# Mutations in a minibinder directed at a DUF5626 protein

The binding site on the DUF5626 domain-containing protein from Lactobacillaceae posed a mixed chemical problem. Its strands and loops placed aliphatic and aromatic side chains beside charged groups and exposed backbone, so a binder had to cover nonpolar surface while accommodating polar neighbors.

Target sequence: MKTKRIIATALLTAGLGLSAISTNANALSWHKGTPRVLRGYWDNNKAKDELQISSKLIYVIPYGGASVSPVKSIKYRYVGYHTYQYKQGLYTGKIKLSTNHHYVKFQGISGLFAKK

Starting 63-residue minibinder: SEFEEARKAAQEKLKEIEENLKKVKEAKAAGDAVKEEKYREKLSLAMFQKDYALAKMVRALLQ

Predicted structure:
Amino acid sequence: MKTKRIIATALLTAGLGLSAISTNANALSWHKGTPRVLRGYWDNNKAKDELQISSKLIYVIPYGGASVSPVKSIKYRYVGYHTYQYKQGLYTGKIKLSTNHHYVKFQGISGLFAKK
Amino acid sequence: SEFEEARKAAQEKLKEIEENLKKVKEAKAAGDAVKEEKYREKLSLAMFQKDYALAKMVRALLQ
Repeated sequence: MKTKRIIATALLTAGLGLSAISTNANALSWHKGTPRVLRGYWDNNKAKDELQISSKLIYVIPYGGASVSPVKSIKYRYVGYHTYQYKQGLYTGKIKLSTNHHYVKFQGISGLFAKK
Repeated sequence: SEFEEARKAAQEKLKEIEENLKKVKEAKAAGDAVKEEKYREKLSLAMFQKDYALAKMVRALLQ
């Protein structure tokens, strides 16, 4: 329900011209799905959120069951320094993976998610 | 309260959405593709953060 209102807002933004990007290698290295190294279940006790990353979806689930995930195709790209950028429907953000692969920082949520 | 904190966060993100939408329009009118992409990414992040705050409002009501 609320996702549809958000989508309508983003459609107005999308009408501002996405095809203006001239540099291609960085922006056009998008891949369908999610990075395999990020897939799994992650927990953030500080923010009281779970993060579930599958091949096709990223779910942020506050403790208690409500989820934030648009029903749209997802793509990602590597942007350096162990950081991946995702696009899922109208959402975007960055996920930084720790060097030992046990933690991620999810942009927009405080604290770290620990691999379960 | 957890509900009121989440409600205030949602209101702040709605304001950020409006501000970044204006900046996208301004950058497009100026022909500045680099700034346009920058503000489009900020807009999309704020949209996520607004819905994340709404989900926390729901969580607070169910507790």

All structures and changes in binding described here were computed, and none was measured experimentally.

In the starting model, the binder engaged the target through its second helix. Binder Phe48, Asp51 and Tyr52 lay near the middle of that face, with Glu41 and Arg59 toward its ends. Each variant was built from and compared with the current lead, initially the starting design.

## Asp51 to Phe

Our calculations indicated that Asp51 to Phe disfavored complex formation. The aspartate had hydrogen-bonded to target Tyr91 and rested against it. A phenyl ring cannot reproduce that bond, which may explain why the variant could not be placed reliably on the target.

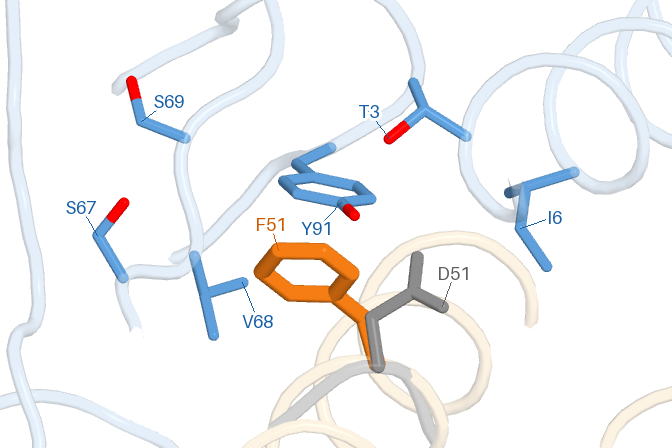
Asp51 to Phe on the earlier pose near target Val68 and Tyr91, with the old side chain gray, the new one orange and target residues blue. In every panel, a dashed line is a polar contact in that particular model; some don't hold up in repeat predictions, and the text doesn't count them.

## Met47 to Ile and Val58 to Glu

Met47 to Ile and Val58 to Glu were evaluated together, and the result was a tighter predicted binder. The pose shifted, and position 47 exchanged contact with target Leu90 for packing against Tyr91. Position 58, previously without a stable partner, grazed target Ala66. Branched isoleucine may have suited the aromatic surface, but neither mutation was isolated. Both were carried forward.

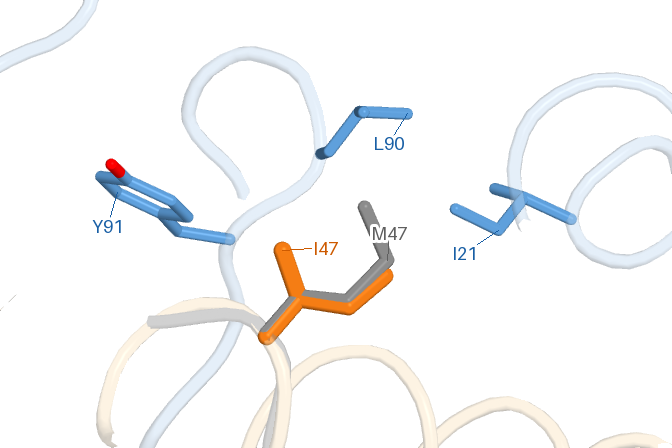
Met47 to Ile near target Ile21, Leu90 and Tyr91, with the old binder overlaid on the new pose.

## Arg40 to His, Phe48 to Tyr and Arg59 to Glu

With Arg40 to His, Phe48 to Tyr and Arg59 to Glu swapped in, predicted binding ended up far weaker, with no reliable pose. Phe48 had nestled among target Val60, Val68, Tyr91, Phe106 and Ile109, where burying a hydroxyl could be costly. Arg59 had hydrogen-bonded to the backbone of target Lys48, while Arg40 had lacked a stable contact. The three effects could not be separated.

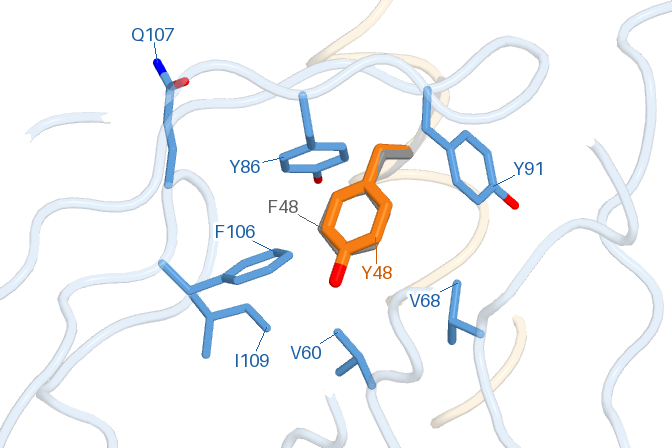
Phe48 to Tyr on the earlier pose, among target Val60, Val68, Tyr91, Phe106 and Ile109.

## Leu21 to Ile and Phe48 to Val

Under Leu21 to Ile and Phe48 to Val, predicted affinity fell sharply, and the complex became uncertain. Leu21, in the binder's first helix, had made no lasting target contact. Valine probably filled too little of the hydrophobic pocket that had held Phe48, although an effect of position 21 was not excluded.

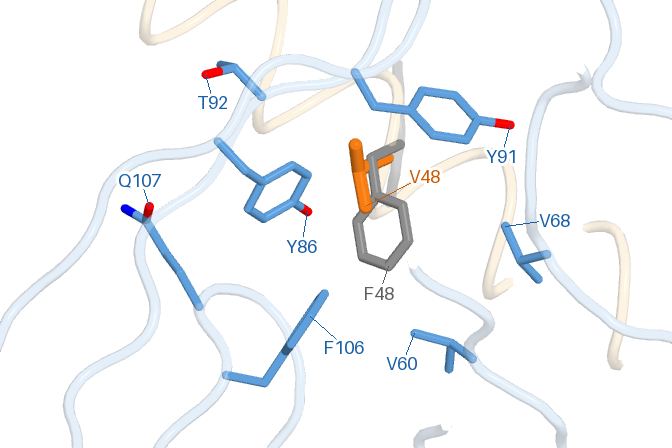
Phe48 to Val on the earlier pose, near target Val60, Val68, Tyr91 and Phe106.

## Leu45 to Thr, Gln49 to Phe and Tyr52 to Arg

The prediction placed Leu45 to Thr, Gln49 to Phe and Tyr52 to Arg far below the current lead. Leu45 had packed against target Gln107, Gln49 had hydrogen-bonded to the backbone of target Gly108, and Tyr52 had hydrogen-bonded to target Asp49. No dependable pose remained, perhaps because three adjacent supports changed at once.

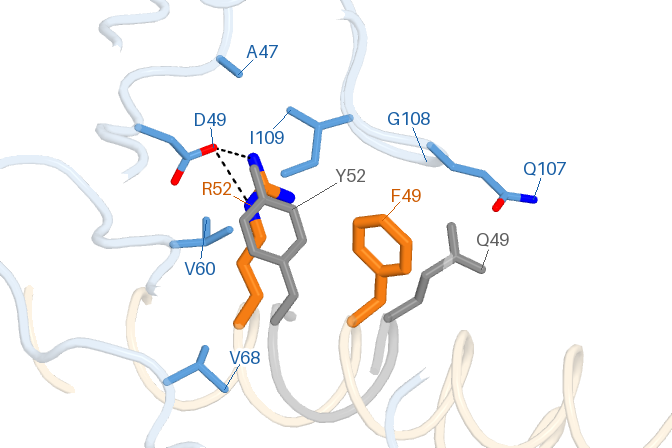
Tyr52 to Arg and Gln49 to Phe, with target Asp49, Gly108 and Ile109.

## Asp51 to Gln and Tyr52 to Arg

Calculations indicated that Asp51 to Gln with Tyr52 to Arg strongly disfavored the complex. The original residues had hydrogen-bonded to target Tyr91 and Asp49, respectively. Both replacements can also form hydrogen bonds, yet no convincing pose emerged, suggesting that shape or charge mattered beyond polarity alone.

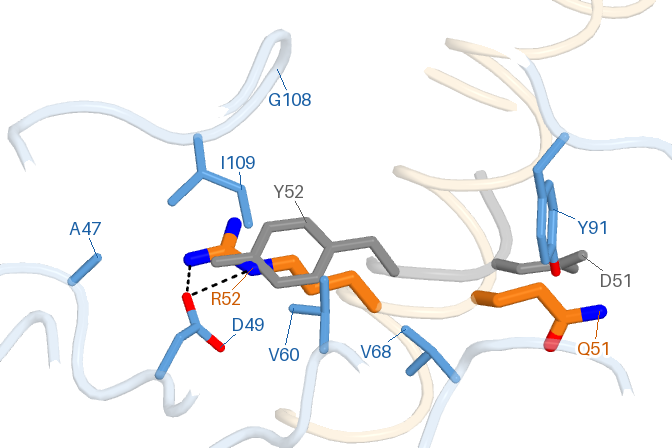
Tyr52 to Arg and Asp51 to Gln, with target Asp49, Val60 and Tyr91.

## Tyr52 to Val

Changing only Tyr52 to Val left a far weaker predicted binder that could not be positioned with confidence. The tyrosine had hydrogen-bonded to target Asp49 while covering target Val60 and Ile109. Valine kept nonpolar character but presumably lacked both the reach and the hydroxyl for this dual role.

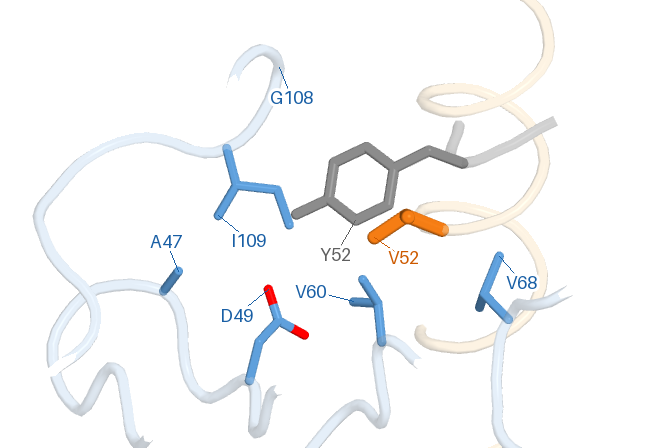
Tyr52 to Val, with target Asp49, Val60 and Ile109.

## Glu41 to Ile and Leu62 to Tyr

Under Glu41 to Ile and Leu62 to Tyr, computed affinity moved downward. Glu41 had formed a salt bridge with target Arg77 and a hydrogen bond with target Gln85, whereas isoleucine only brushed target Thr92. The pose shifted, and binder Gln49 lost its backbone hydrogen bond. Position 62 had no stable contact in either form, making the lost polar interactions the likelier cause.

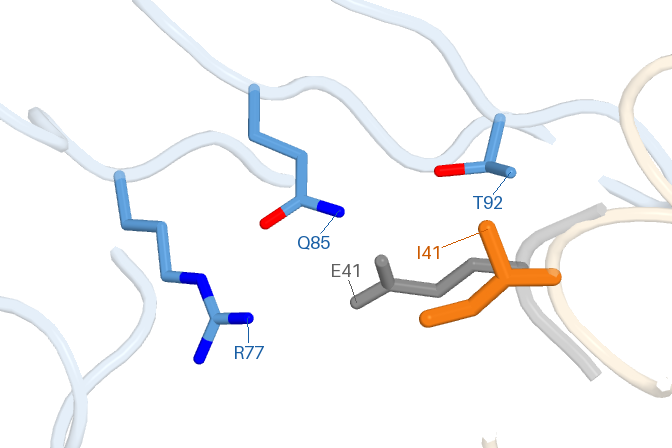
Glu41 to Ile, with target Arg77, Gln85 and Thr92.

## Leu45 to Asn, Asp51 to Leu and Glu58 to Leu

Modelling ranked Leu45 to Asn, Asp51 to Leu and Glu58 to Leu far below the current lead, without a trustworthy pose. Glu58 had only grazed target Ala66. Disturbed packing on target Gln107 and loss of the hydrogen bond to target Tyr91 were therefore more plausible explanations.

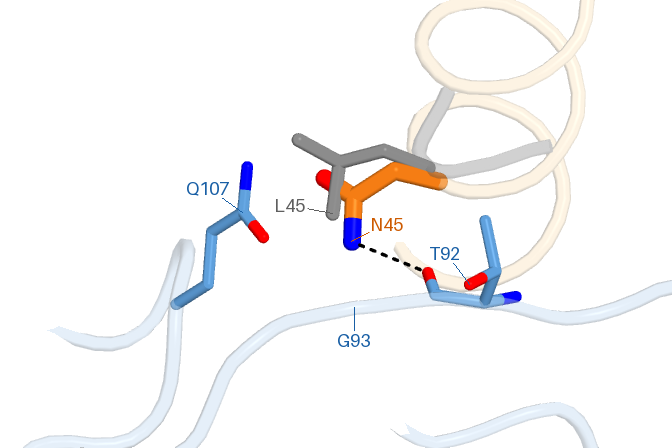
Leu45 to Asn, with target Thr92, Gly93 and Gln107.

## Arg40 to Ala and Leu45 to Arg

Our calculations indicated that Arg40 to Ala with Leu45 to Arg greatly disfavored binding. Arg45 only skimmed target Thr92 and Gln107, replacing leucine's packing on the latter, and Ala40 gained a faint contact with target Thr23. In the shifted pose, binder Leu43 and Ile47 reached target Ile21 and Leu18, but binder Gln49 disengaged from target Gly108. The gains apparently did not offset the losses.

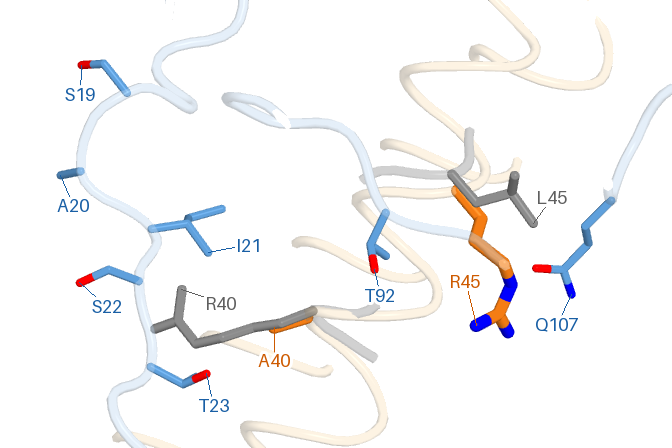
Arg40 to Ala and Leu45 to Arg, with target Thr23, Thr92 and Gln107.

## Arg40 to Lys and Tyr52 to Arg

Evaluation of Arg40 to Lys with Tyr52 to Arg gave a much looser predicted binder. Arg52 formed a salt bridge with target Asp49 and still met Ile109, but no longer packed against target Val60. The pose shifted, binder Ile47 left target Tyr91, and position 40 remained unengaged. Charge pairing thus seemed a poor substitute for the aromatic ring's fit.

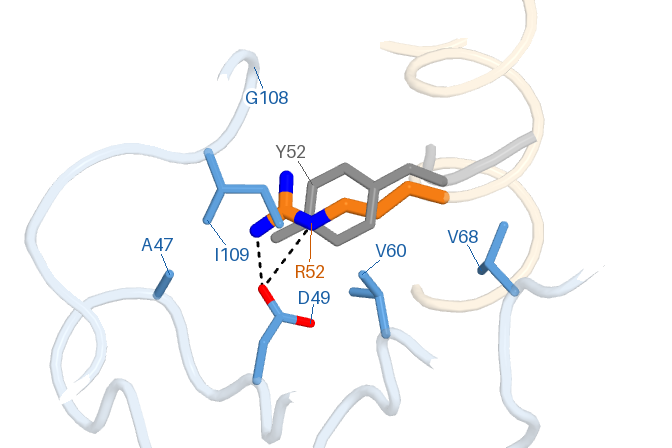
Tyr52 to Arg, with target Asp49, Val60 and Ile109.

## Val24 to Gln

With Val24 to Gln, the design ended up a weaker predicted binder. Neither residue at this first-helix position made a persistent target contact. The pose shifted, but the contacts did not explain the decline.

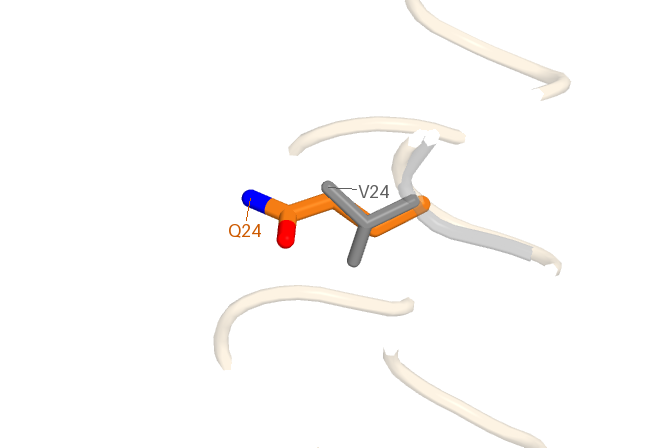
Val24 to Gln, with the old binder overlaid on the new pose and no target residue near enough to draw.

## Glu37 to Asn, Ser44 to Met and Leu62 to Ala

Under Glu37 to Asn, Ser44 to Met and Leu62 to Ala, predicted affinity rose. Ser44 had hydrogen-bonded to the backbone of target Leu90 and touched Thr92. Methionine gave up that bond but spread across target Ile21, Lys87, Leu90, Tyr91 and Thr92, and the shifted pose brought binder Leu43 against target Ile21.

Position 37 traded a glancing contact with target Lys87 for one with Asn24, and position 62 stayed unengaged. Broader packing at position 44 was the likeliest contributor, though it was not tested alone. All three mutations entered the current lead.

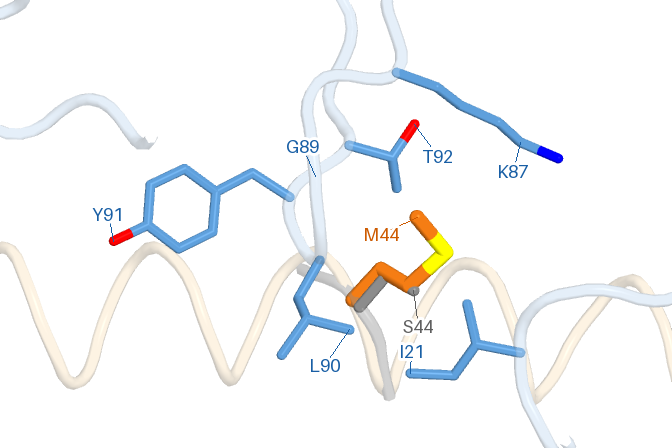
Ser44 to Met, with target Ile21, Lys87, Leu90, Tyr91 and Thr92.

## Lys50 to Phe, Asp51 to Phe and Tyr52 to Arg

The prediction put Lys50 to Phe, Asp51 to Phe and Tyr52 to Arg far beneath the current lead. The original residues had hydrogen-bonded to target Thr13, Tyr91 and Asp49, respectively. The variant had no reliable placement, consistent with disruption of these bonds and of the tyrosine's packing.

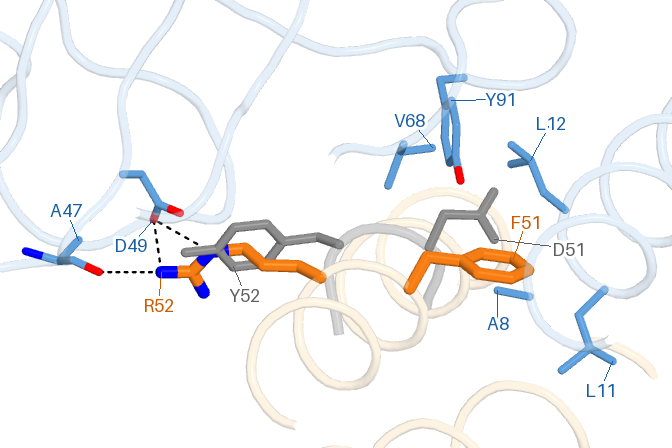
Tyr52 to Arg and Asp51 to Phe, with target Asp49, Val68 and Tyr91.

## Leu45 to Arg and Arg59 to Ile

Calculations indicated that Leu45 to Arg with Arg59 to Ile strongly disfavored association, leaving the pose unresolved. In the current lead, Arg59 only brushed target Lys48, Pro62 and Tyr63, whereas Leu45 still packed against target Gln107. Arginine at position 45 had now accompanied two large declines, which implicated it without isolating it.

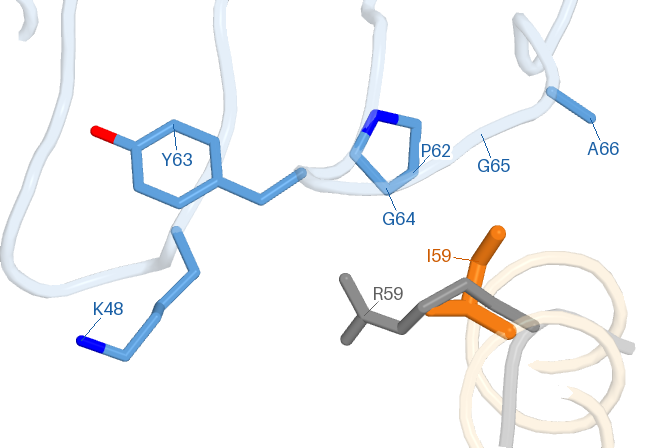
Arg59 to Ile, with target Lys48, Pro62, Tyr63 and Gly65.

## Arg59 to Leu

Arg59 to Leu, evaluated alone, gave a tighter predicted binder and was carried forward. Leucine replaced arginine's marginal contacts with packing against target Pro62 and Gly65, suggesting that a compact nonpolar side chain suited this surface. The earlier isoleucine did not contradict this, because it had been paired with Leu45 to Arg.

Changes elsewhere may also have contributed. Binder Glu2 gained a salt bridge with target Lys48, and binder Lys56 gained hydrogen bonds to the backbone of target Ala47 and Lys48, although binder Ile17 lost contact with target Leu16.

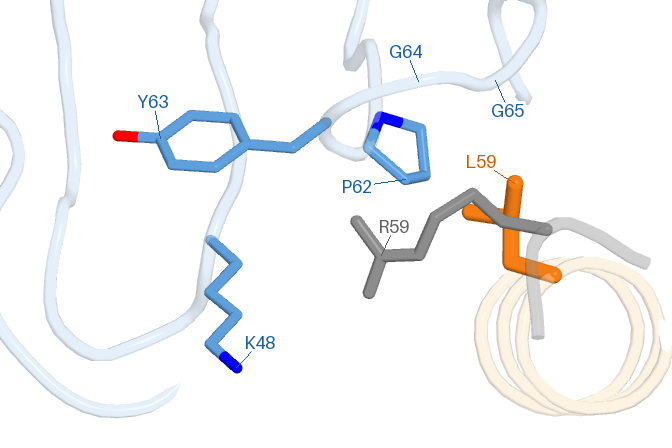
Arg59 to Leu, with target Lys48, Pro62, Tyr63 and Gly65.

## Arg40 to Tyr, Phe48 to Leu and Asp51 to Met

Introducing Arg40 to Tyr, Phe48 to Leu and Asp51 to Met left modelled binding far weaker and the pose undetermined. Arg40 had by then rested against target Asn24. Altering that contact, removing the pocket-filling ring or losing the hydrogen bond to target Tyr91 could each have contributed.

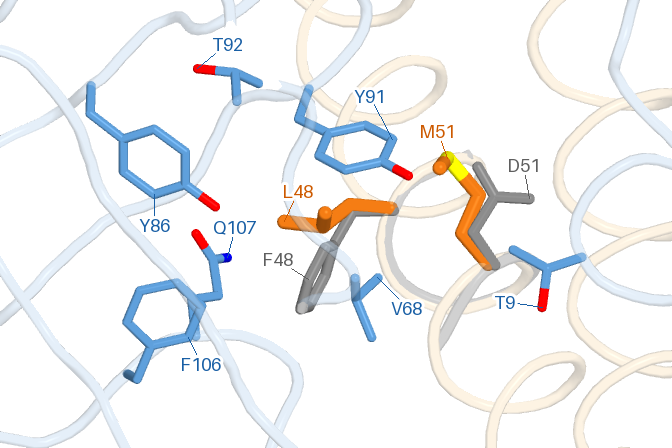
Phe48 to Leu and Asp51 to Met on the earlier pose, near target Val68, Tyr91 and Phe106.

## Phe48 to Val

Under Phe48 to Val alone, predicted affinity dropped steeply, and no credible pose was found. This mutation therefore needed no accompanying change at position 21 to do harm. Valine was probably too short to span the target pocket of Val60, Val68, Tyr91, Phe106 and Ile109.

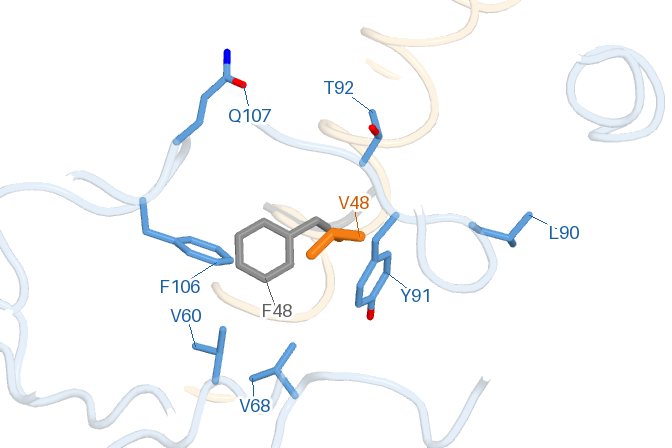
Phe48 to Val on the earlier pose, with target Val60, Val68, Tyr91 and Phe106.

## Asn37 to Gly and Phe48 to Trp

Modelling placed Asn37 to Gly with Phe48 to Trp far below the current lead. Tryptophan kept contact with target Tyr91, Phe106 and Ile109 and added Gly108, but lost target Val60 and Val68, suggesting that the larger ring seated poorly. Position 37 had no stable contact before or after, although glycine could have destabilized the helix.

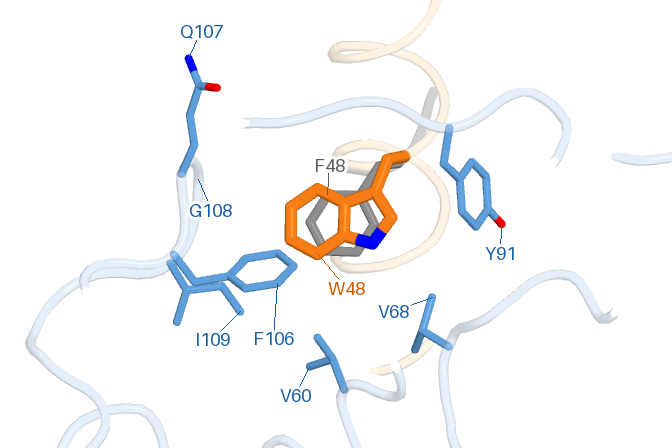
Phe48 to Trp, with target Val60, Val68, Tyr91, Phe106 and Gly108.

## The resulting design and the target's preferences

The best design was the variant produced by Arg59 to Leu, which also carried Glu37 to Asn, Ser44 to Met, Met47 to Ile, Val58 to Glu and Leu62 to Ala. Its predicted binding was far better than that of the starting design, and its interface was modelled with confidence.

Final sequence: SEFEEARKAAQEKLKEIEENLKKVKEAKAAGDAVKENKYREKLMLAIFQKDYALAKMELALAQ

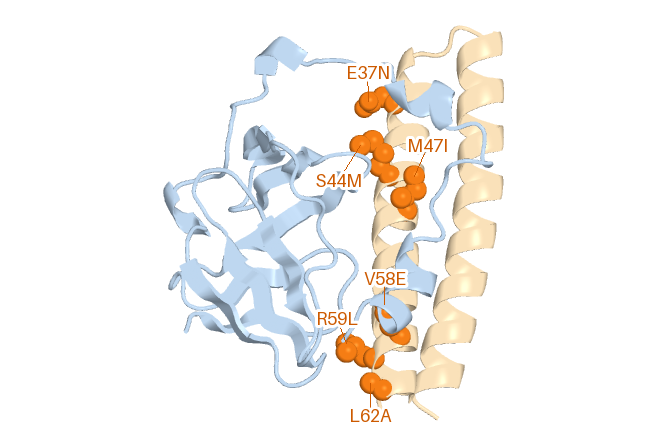
The whole final complex, with the target pale blue, the binder pale orange and side chains that differ from the start as orange spheres.

The predictions favored a helix centered on binder Phe48, Asp51 and Tyr52. Phenylalanine suited the hydrophobic pocket, aspartate hydrogen-bonded to target Tyr91, and tyrosine combined nonpolar packing with a hydrogen bond to target Asp49. Every variant that altered one of these fared worse, including a single mutation at each. Evidence from combined mutations also favored keeping binder Glu41 opposite target Arg77 and Gln85, and binder Leu45 against target Gln107.

Around this core, the predictions favored nonpolar side chains: leucine at binder position 59 and, less certainly, methionine at 44 and isoleucine at 47. They argued against resizing or hydroxylating the ring at 48, replacing the acidic groups at 41 and 51 with hydrophobic ones, and placing arginine at 45 or 52, even where it could form a salt bridge.